Substitutions in an antibody Fv directed at a biotin carboxyl carrier protein

Target, the biotin carboxyl carrier protein of Brevibacillus sp. BC25: MGEVEHGYQEAAATAESVNVVAEVPKEVTQQVMSPGVGLFYAEVTVGQTVQVGEKVGRCTAEALQLSADITSTVSGIVTEILVVDGQFVDYGKALLVVKTQ

Starting Fv: VH: QVQLVQSGAEVKKPGASVKVSCKVSGYTFTKPIFHWVRQAPGKGLEWMGGFNPLKDAAIYAQKFQGRVTMTEDTSTDTAYMELSSLRSEDTAVYYCATVPEETEYSVKLEPWGRGTLVTVSS VL: QSALTQPPSASGSPGQSVTISCTGTSSDIGGLDVVSWYQQHPGKAPKLMIYEVSKRPSGVPDRFSGSKSGNTASLTVSGLQAEDEADYYCSSFDIRAAQLVFGTGTKVTVL

Modelled complex:
């Protein structure tokens, strides 16, 4: 927000072209959460583009060799994987950060 | 063909433990994952837990956590389920079941043992 | 651990179709495609009839079929025969609790 802006009525030498500096795009992110309990394994990497519904990993009940697919709830670019492969996660644990804009 | 042979019927008093065995024959390459399922008289099927001998890993139904232990003896291909602190409501037929080799999801139970009746009475 | 809900009974005449529902939640039936159906005759161990929602093991006739929609799975037995009189149980995996869960059971009677 420019400190000055109000037109040239007060446009003494303080007419700032302040400008509203061209707004720097803010990074908008959302997290993808674990749908269940088990060991997490990523099937995406940082920098990868994902779409809503795309498989991004799995949550594995190791004793039963059972894996639940983890799908992205958002579209965007994966910027961070918050959990290492093989780490135990509970329902609702944040797994990925996805930049949506 | 894979076959499961379970130990015979048991009568126990409240507070005792029971250990049911399930011998597997017909597997040739890998140790199967075992599931234990019980059924009280006139009631439905109740999952107790599963044991993966290759991972040496068990997962127990929360209801039985702390009272149940599932193991396997690799020298005899025999799975065991031990239930402690028995109560009258633990009277049931106890089944073992395995998961076929090459199964993507380890919750397809086939074959089943014939069941072991455990009766808990004073 | 909550059981999956099934009707307690269903019936049909020889040659008719019977459909059994199995209702759960998004964490079990609605989660993974791992619904199984088991047939149990009196005094016998359960027998796998359907796995992974709709697949039949070898030796199970094609008059047994399974499906699911949302949080409800269904078993249909067409061409009903006397030997189909049994108890039927669905099962699924609850991904939130990491546990296998069975349905409450349905007694099918052939009239």

Residues are numbered sequentially along each chain, not by an antibody numbering scheme. The site comprises target Ala61 to Ala68, where helical Glu62, Ala63 and Leu64 lie between strand residues, together with loop residues Pro35, Gly36, Val37 and Tyr91. The heavy chain mainly covers target Glu62 to Leu66, while the light chain reaches the loops and target Leu64, Leu66 and Ala68. All structures and binding changes here are computed predictions, not measurements.

(1) Heavy-chain G50S is paired with light-chain R96I. Gly50 (CDR-H2) grazes target Leu64, and Arg96 (CDR-L3) packs against and hydrogen-bonds to target Tyr91. The likely effect is that binding gets much weaker. The mutant cannot be placed reliably on the target. Serine may crowd Leu64, or isoleucine may lack arginine's reach and polarity.

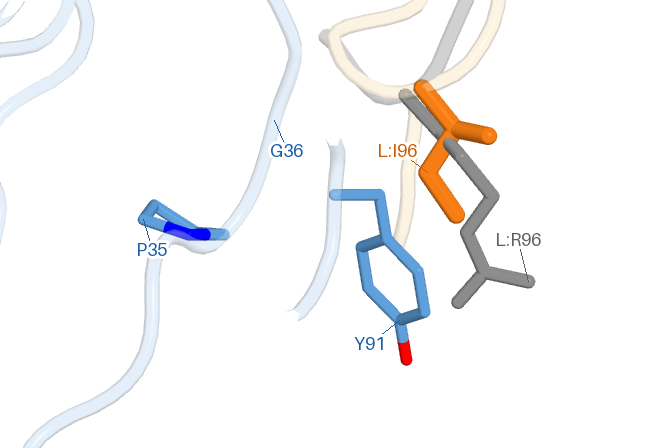
Light-chain R96I, laid onto the earlier pose, near target Pro35, Gly36 and Tyr91, with the old side chain gray, the new one orange and target residues blue. The close-ups each come from a single predicted structure, whose polar contacts are dashed; a bond that most other predictions lack is treated as absent in the text.

(2) Heavy-chain E104D shortens a CDR-H3 residue that only brushes target Gln65. Next to the best design so far, still the starting Fv, this mutant is predicted to bind about equally well. Asp104 keeps the charge and the marginal contact, so length seems to matter little here. The substitution is not retained.

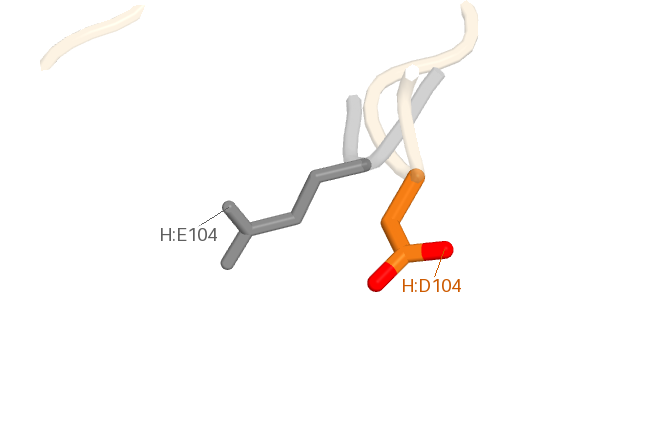
Heavy-chain E104D, with the old binder laid onto the new pose and no target residue close enough to draw.

(3) Heavy-chain G50T and N52D alter CDR-H2, where Gly50 borders target Leu64 and Asn52 rests on target Ala63, hydrogen-bonding to its backbone. For this mutant, predicted association is disfavored relative to the starting Fv. Its pose is uncertain. Aspartate lacks the amide donor and puts negative charge near target Glu62, though threonine's bulk could also be responsible.

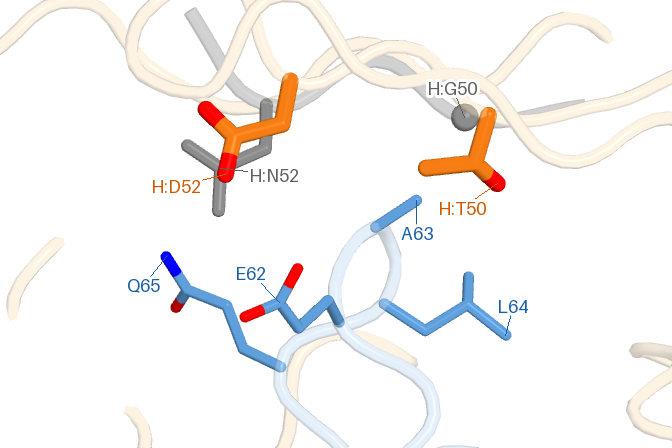
Heavy-chain N52D and G50T beside target Glu62, Ala63, Leu64 and Gln65.

(4) Heavy-chain N52L accompanies light-chain I95F. Asn52 bonds to target Ala63, while Ile95 (CDR-L3) lies against target Pro35 and Ala68 and pairs backbones with target Val37. The mutant is expected to fall short of the starting Fv in binding. No dependable pose emerges. Leucine's side chain cannot hydrogen-bond and phenylalanine may be too large, but their effects are not separated.

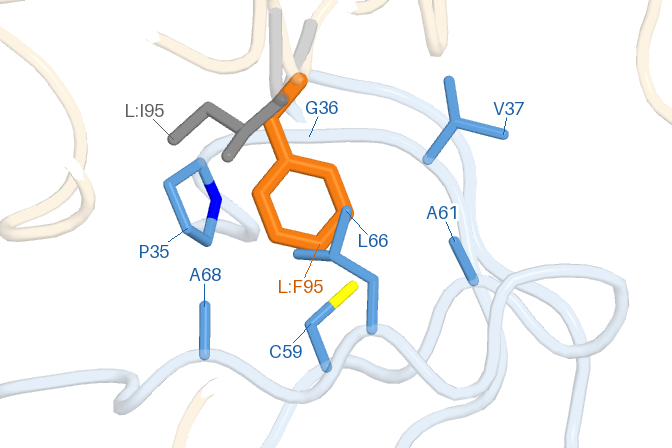
Light-chain I95F among target Pro35, Gly36, Val37, Cys59, Ala61, Leu66 and Ala68.

(5) Heavy-chain N52M changes only the asparagine that meets target Ala63. It gives a predicted affinity that is severely compromised. The binding geometry is unresolved. Methionine, aspartate and leucine all lack asparagine's side-chain donor, suggesting that the target backbone needs one here.

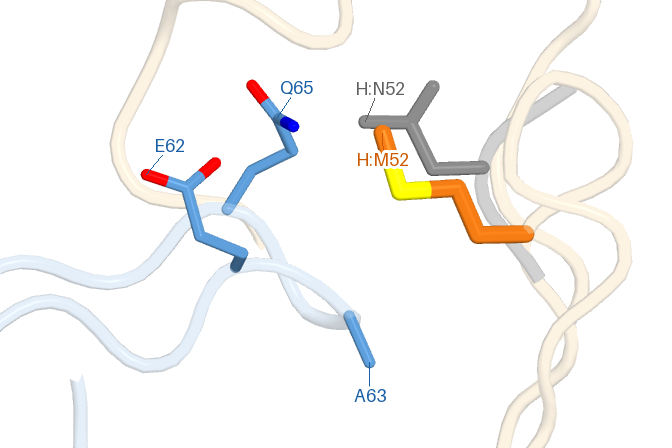
Heavy-chain N52M near target Glu62, Ala63 and Gln65.

(6) Light-chain R96T alone replaces the arginine on target Tyr91. The likely effect is weaker binding. The model finds no trustworthy placement. Threonine is polar but short, and probably cannot lie along the tyrosine ring as arginine can.

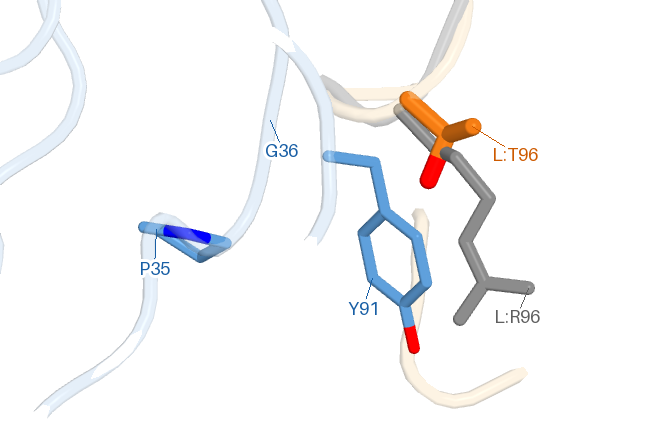
Light-chain R96T near target Pro35, Gly36 and Tyr91.

(7) Heavy-chain T103A (CDR-H3) and light-chain A97I (CDR-L3) replace residues with no persistent target contact. Next to the starting Fv, the mutant is predicted to bind better, and both substitutions are carried forward. Ile97 just reaches target Val37, Ala103 stays clear of the target, and heavy-chain Ile33 loosens from target Leu64 and Gln65. These contacts do not explain the gain.

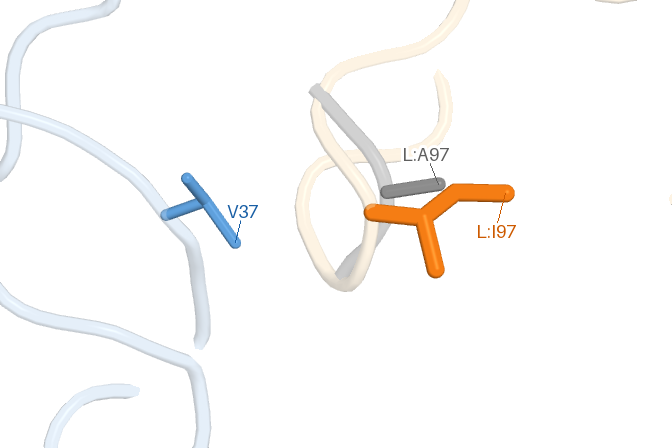
Light-chain A97I beside target Val37.

(8) Light-chain I95T and R96W replace neighbors that pack on the target, Ile95 on Pro35 and Ala68 and Arg96 on Tyr91. Predicted association is strongly disfavored relative to the best design so far, mutant 7. The complex is poorly defined. Threonine brings a hydroxyl to a nonpolar patch, and rigid tryptophan may not substitute for flexible arginine.

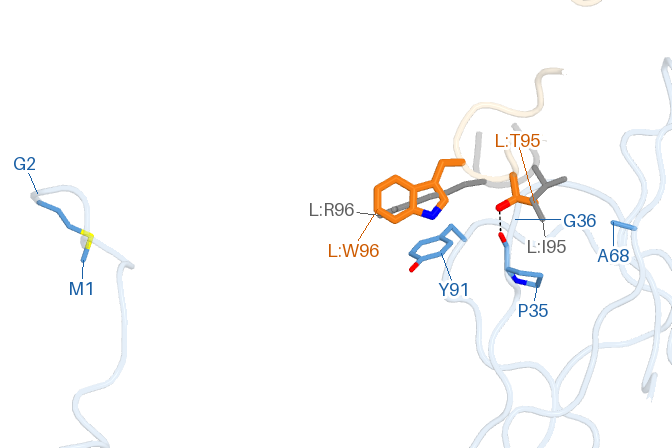
Light-chain I95T and R96W with target Met1, Gly2, Pro35, Gly36, Ala68 and Tyr91.

(9) Light-chain L32F and R96I alter CDR-L1 Leu32, which touches target Leu66 and Ala68, and the arginine against target Tyr91. The mutant is expected to fall far short of mutant 7 in binding. Its orientation on the target is unsettled. Losing Arg96 is a plausible cause, although the larger ring at position 32 may contribute.

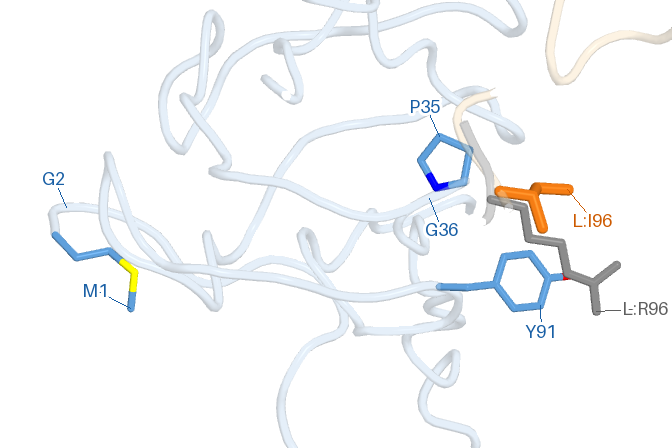
Light-chain R96I with target Met1, Gly2, Pro35, Gly36 and Tyr91.

(10) Heavy-chain I33P is combined with the light-chain reversion I97A. Ile33 (CDR-H1) skims target Ala63, Leu64 and Gln65, and Ile97 skims target Val37. The pair gives a predicted affinity that is compromised. Pro33 packs on target Gln65 and heavy-chain Lys55 gains a salt bridge to target Glu62, while Ala97 loses touch. Proline's backbone constraint or the lost isoleucine at position 97 may outweigh those gains.

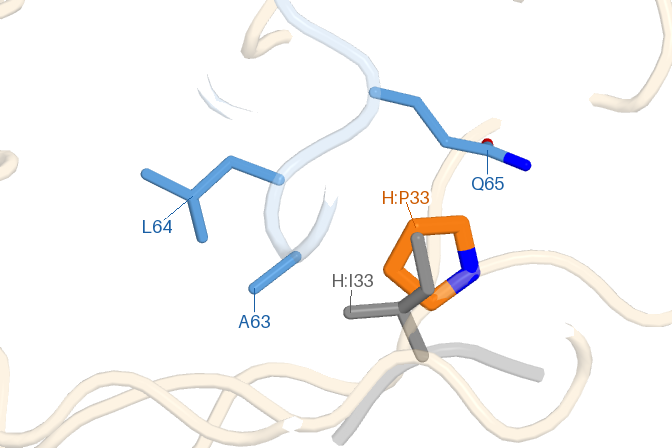
Heavy-chain I33P beside target Ala63, Leu64 and Gln65.

(11) Heavy-chain Y105N replaces a CDR-H3 ring that leans on target Leu66. The likely effect is that binding gets stronger, and this mutant becomes the best design so far. Asn105 hardly contacts Leu66, so added packing there is not the reason. A smaller polar residue may let the loop settle more comfortably along the target strand.

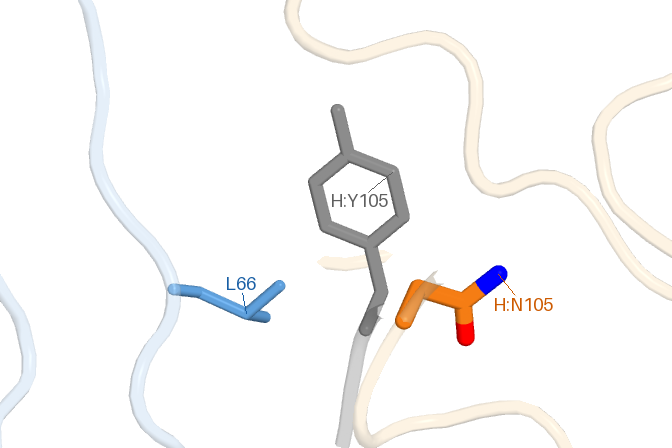
Heavy-chain Y105N beside target Leu66.

(12) Heavy-chain S106N joins light-chain I95V. Ser106 (CDR-H3) contacts target Leu64 and hydrogen-bonds to its backbone, and Ile95 spans target Pro35 and Ala68. Next to mutant 11, predicted binding is about equal, and neither substitution is kept. Asn106 preserves serine's interactions, and heavy-chain His35 gains contact with Leu64. Val95 gives up Pro35 but retains Ala68 and the backbone bond to target Val37, so a smaller branched residue appears tolerable.

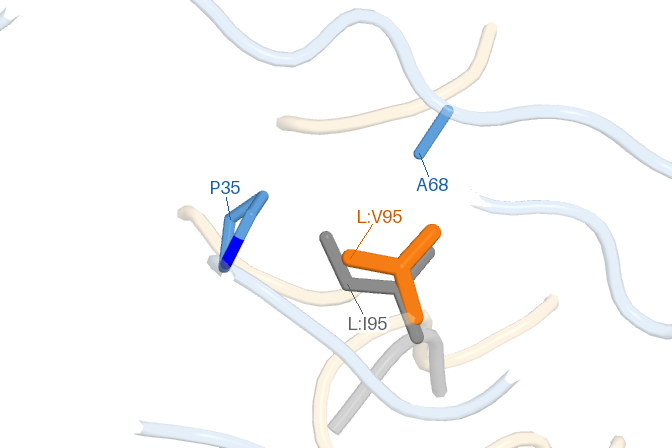
Light-chain I95V near target Pro35 and Ala68.

(13) Heavy-chain S106N, at the serine bonded to target Leu64, now accompanies light-chain D28N, at a CDR-L1 position without steady target contact. Predicted association is on par with mutant 11, which remains the reference. Asn106 again holds the backbone bond, heavy-chain His35 again meets Leu64, and Asn28 stays away from the target. Either small polar residue apparently serves at position 106.

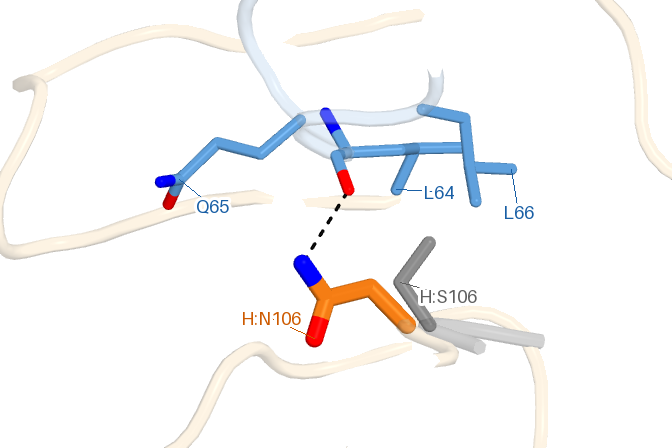
Heavy-chain S106N beside target Leu64, Gln65 and Leu66.

(14) Heavy-chain I33M and K55N replace residues that, in mutant 11, pack on target Leu64 and Gln65, respectively. The mutant is expected to roughly equal that design in binding and is not adopted. Met33 maintains the hydrophobic contact, Asn55 only grazes target Glu62 and Gln65, and heavy-chain Asn52 loses a hydrogen bond to Gln65. The lysine's charge seems dispensable in this setting.

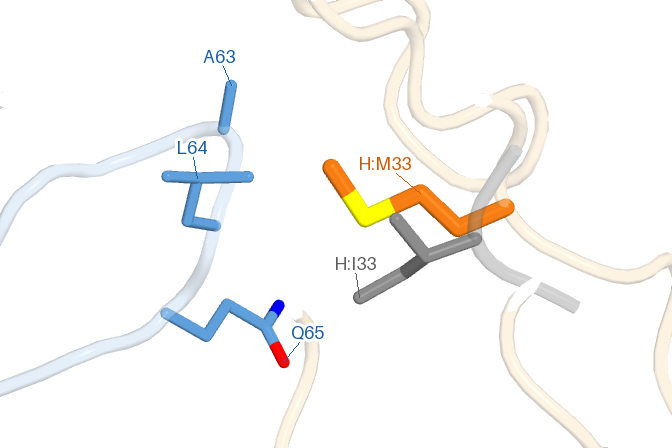
Heavy-chain I33M beside target Ala63, Leu64 and Gln65.

(15) Heavy-chain N105I and light-chain R96Y change the asparagine bordering target Leu66 and the arginine on target Tyr91. They give a predicted affinity that is severely compromised. No convincing pose is obtained. An aromatic residue may again be a poor replacement for arginine, but the branched, nonpolar Ile105 could share the cost.

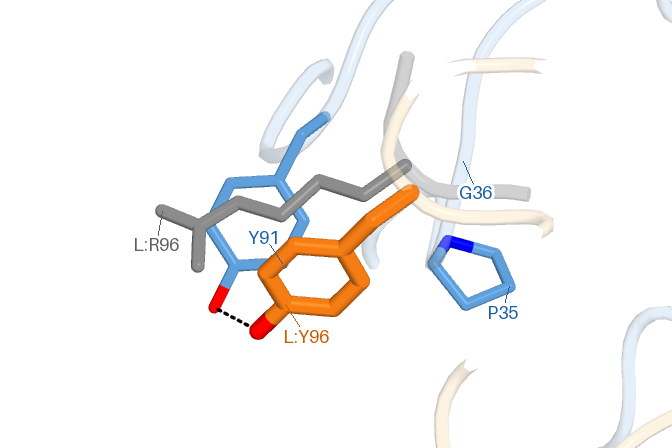
Light-chain R96Y near target Pro35, Gly36 and Tyr91.

(16) Light-chain L32F alone enlarges a residue now lightly touching target Ser67 and Ala68. The likely effect is that binding gets weaker. Phe32 packs on Ala68, and the heavy chain's contacts shift. Its Ile33 and Asn105 engage target Gln65 and its Trp47 meets target Leu64, while its Asn52 loses the bond to Gln65 and its Ser106 leaves Leu64. The ring may disturb the overall fit, though this exchange of contacts gives no clear cause.

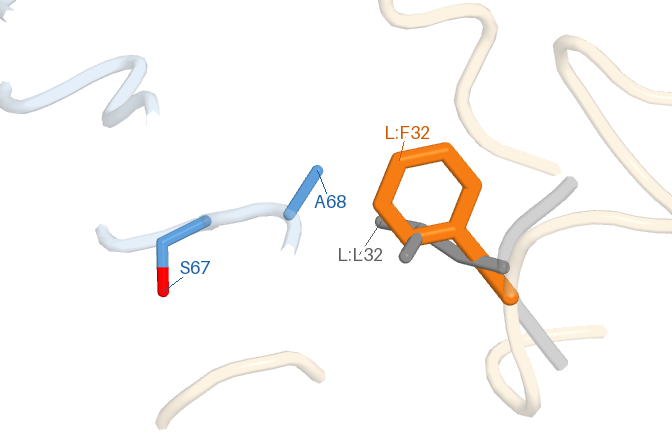
Light-chain L32F beside target Ser67 and Ala68.

(17) Light-chain I95W and R96V replace the isoleucine on target Pro35 and Ala68 and the arginine on target Tyr91. Next to mutant 11, predicted binding is far worse. Trp95 contacts target Gly36, Cys59 and Ala68 and keeps the backbone bond to target Val37. Val96 still touches Tyr91, while heavy-chain Ser106 releases target Leu64. Merely touching the tyrosine may be insufficient, or tryptophan may overfill its site.

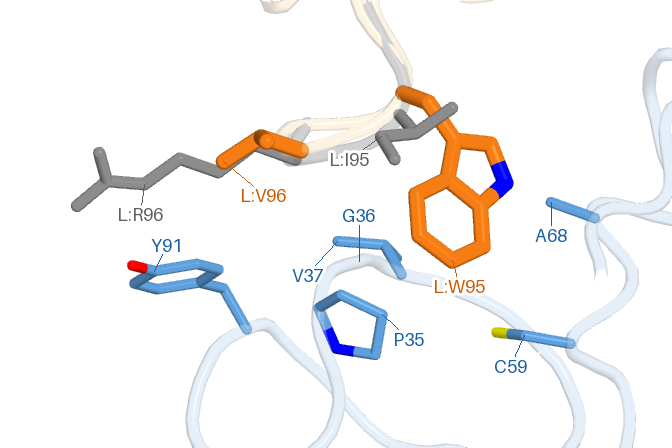
Light-chain I95W and R96V among target Pro35, Gly36, Val37, Cys59, Ala68 and Tyr91.

(18) Heavy-chain E101S (CDR-H3) and light-chain G31A (CDR-L1) alter residues that make no lasting target contact. Predicted association is favored over mutant 11, and both substitutions are kept. The backbones of heavy-chain Ser101 and Ala103 now hydrogen-bond to target Gln65. Heavy-chain Ile33 packs on Gln65 and framework Trp47 on target Leu64, which heavy-chain Ser106 leaves. CDR-H3 may be better seated around the glutamine, although Ala31, still out of contact, could help indirectly.

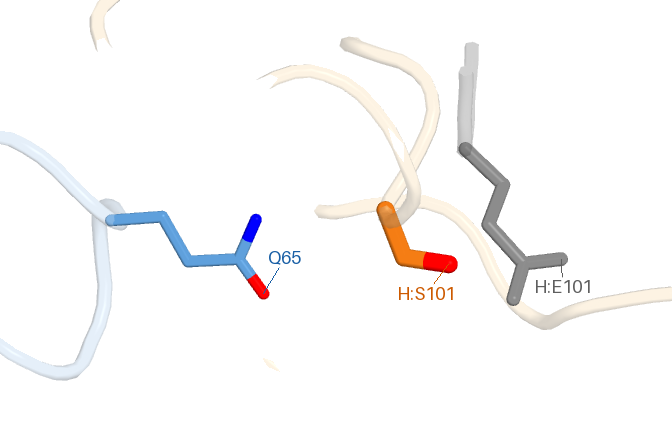
Heavy-chain E101S beside target Gln65, with the old binder laid onto the new pose.

The best design overall is mutant 18, carrying heavy-chain E101S, T103A and Y105N and light-chain G31A and A97I. It has a confidently modelled interface and is predicted to bind far better than the starting Fv.

Final Fv: VH: QVQLVQSGAEVKKPGASVKVSCKVSGYTFTKPIFHWVRQAPGKGLEWMGGFNPLKDAAIYAQKFQGRVTMTEDTSTDTAYMELSSLRSEDTAVYYCATVPSEAENSVKLEPWGRGTLVTVSS VL: QSALTQPPSASGSPGQSVTISCTGTSSDIGALDVVSWYQQHPGKAPKLMIYEVSKRPSGVPDRFSGSKSGNTASLTVSGLQAEDEADYYCSSFDIRIAQLVFGTGTKVTVL

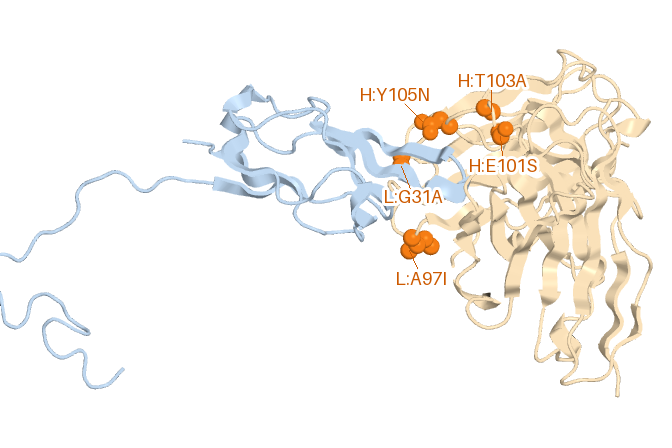
The final complex, with the target pale blue, the binder pale orange and side chains that differ from the start as orange spheres.

For this target, the predictions favor hydrophobic cover of Leu64 and Leu66, supplied by heavy-chain Ile33, His35, Trp47, Ile59 and Val107 and light-chain Phe93. They favor an amide at heavy-chain 52 for the target Ala63 backbone and Gln65, a branched aliphatic residue at light-chain 95 beside target Pro35 and Ala68, and arginine at light-chain 96 against target Tyr91. Small residues at heavy-chain 101, 103 and 105 accompany hydrogen bonding to target Gln65 and Ser67, though only Y105N is tested alone. Heavy-chain 33, 55, 104 and 106 appear to allow some variation.

The predictions disfavor every tested replacement of heavy-chain Asn52 or light-chain Arg96, as well as phenylalanine at light-chain 32. Aromatic residues at light-chain 95, proline at heavy-chain 33 and added bulk at heavy-chain 50 also look unfavorable, but each is seen only alongside another substitution.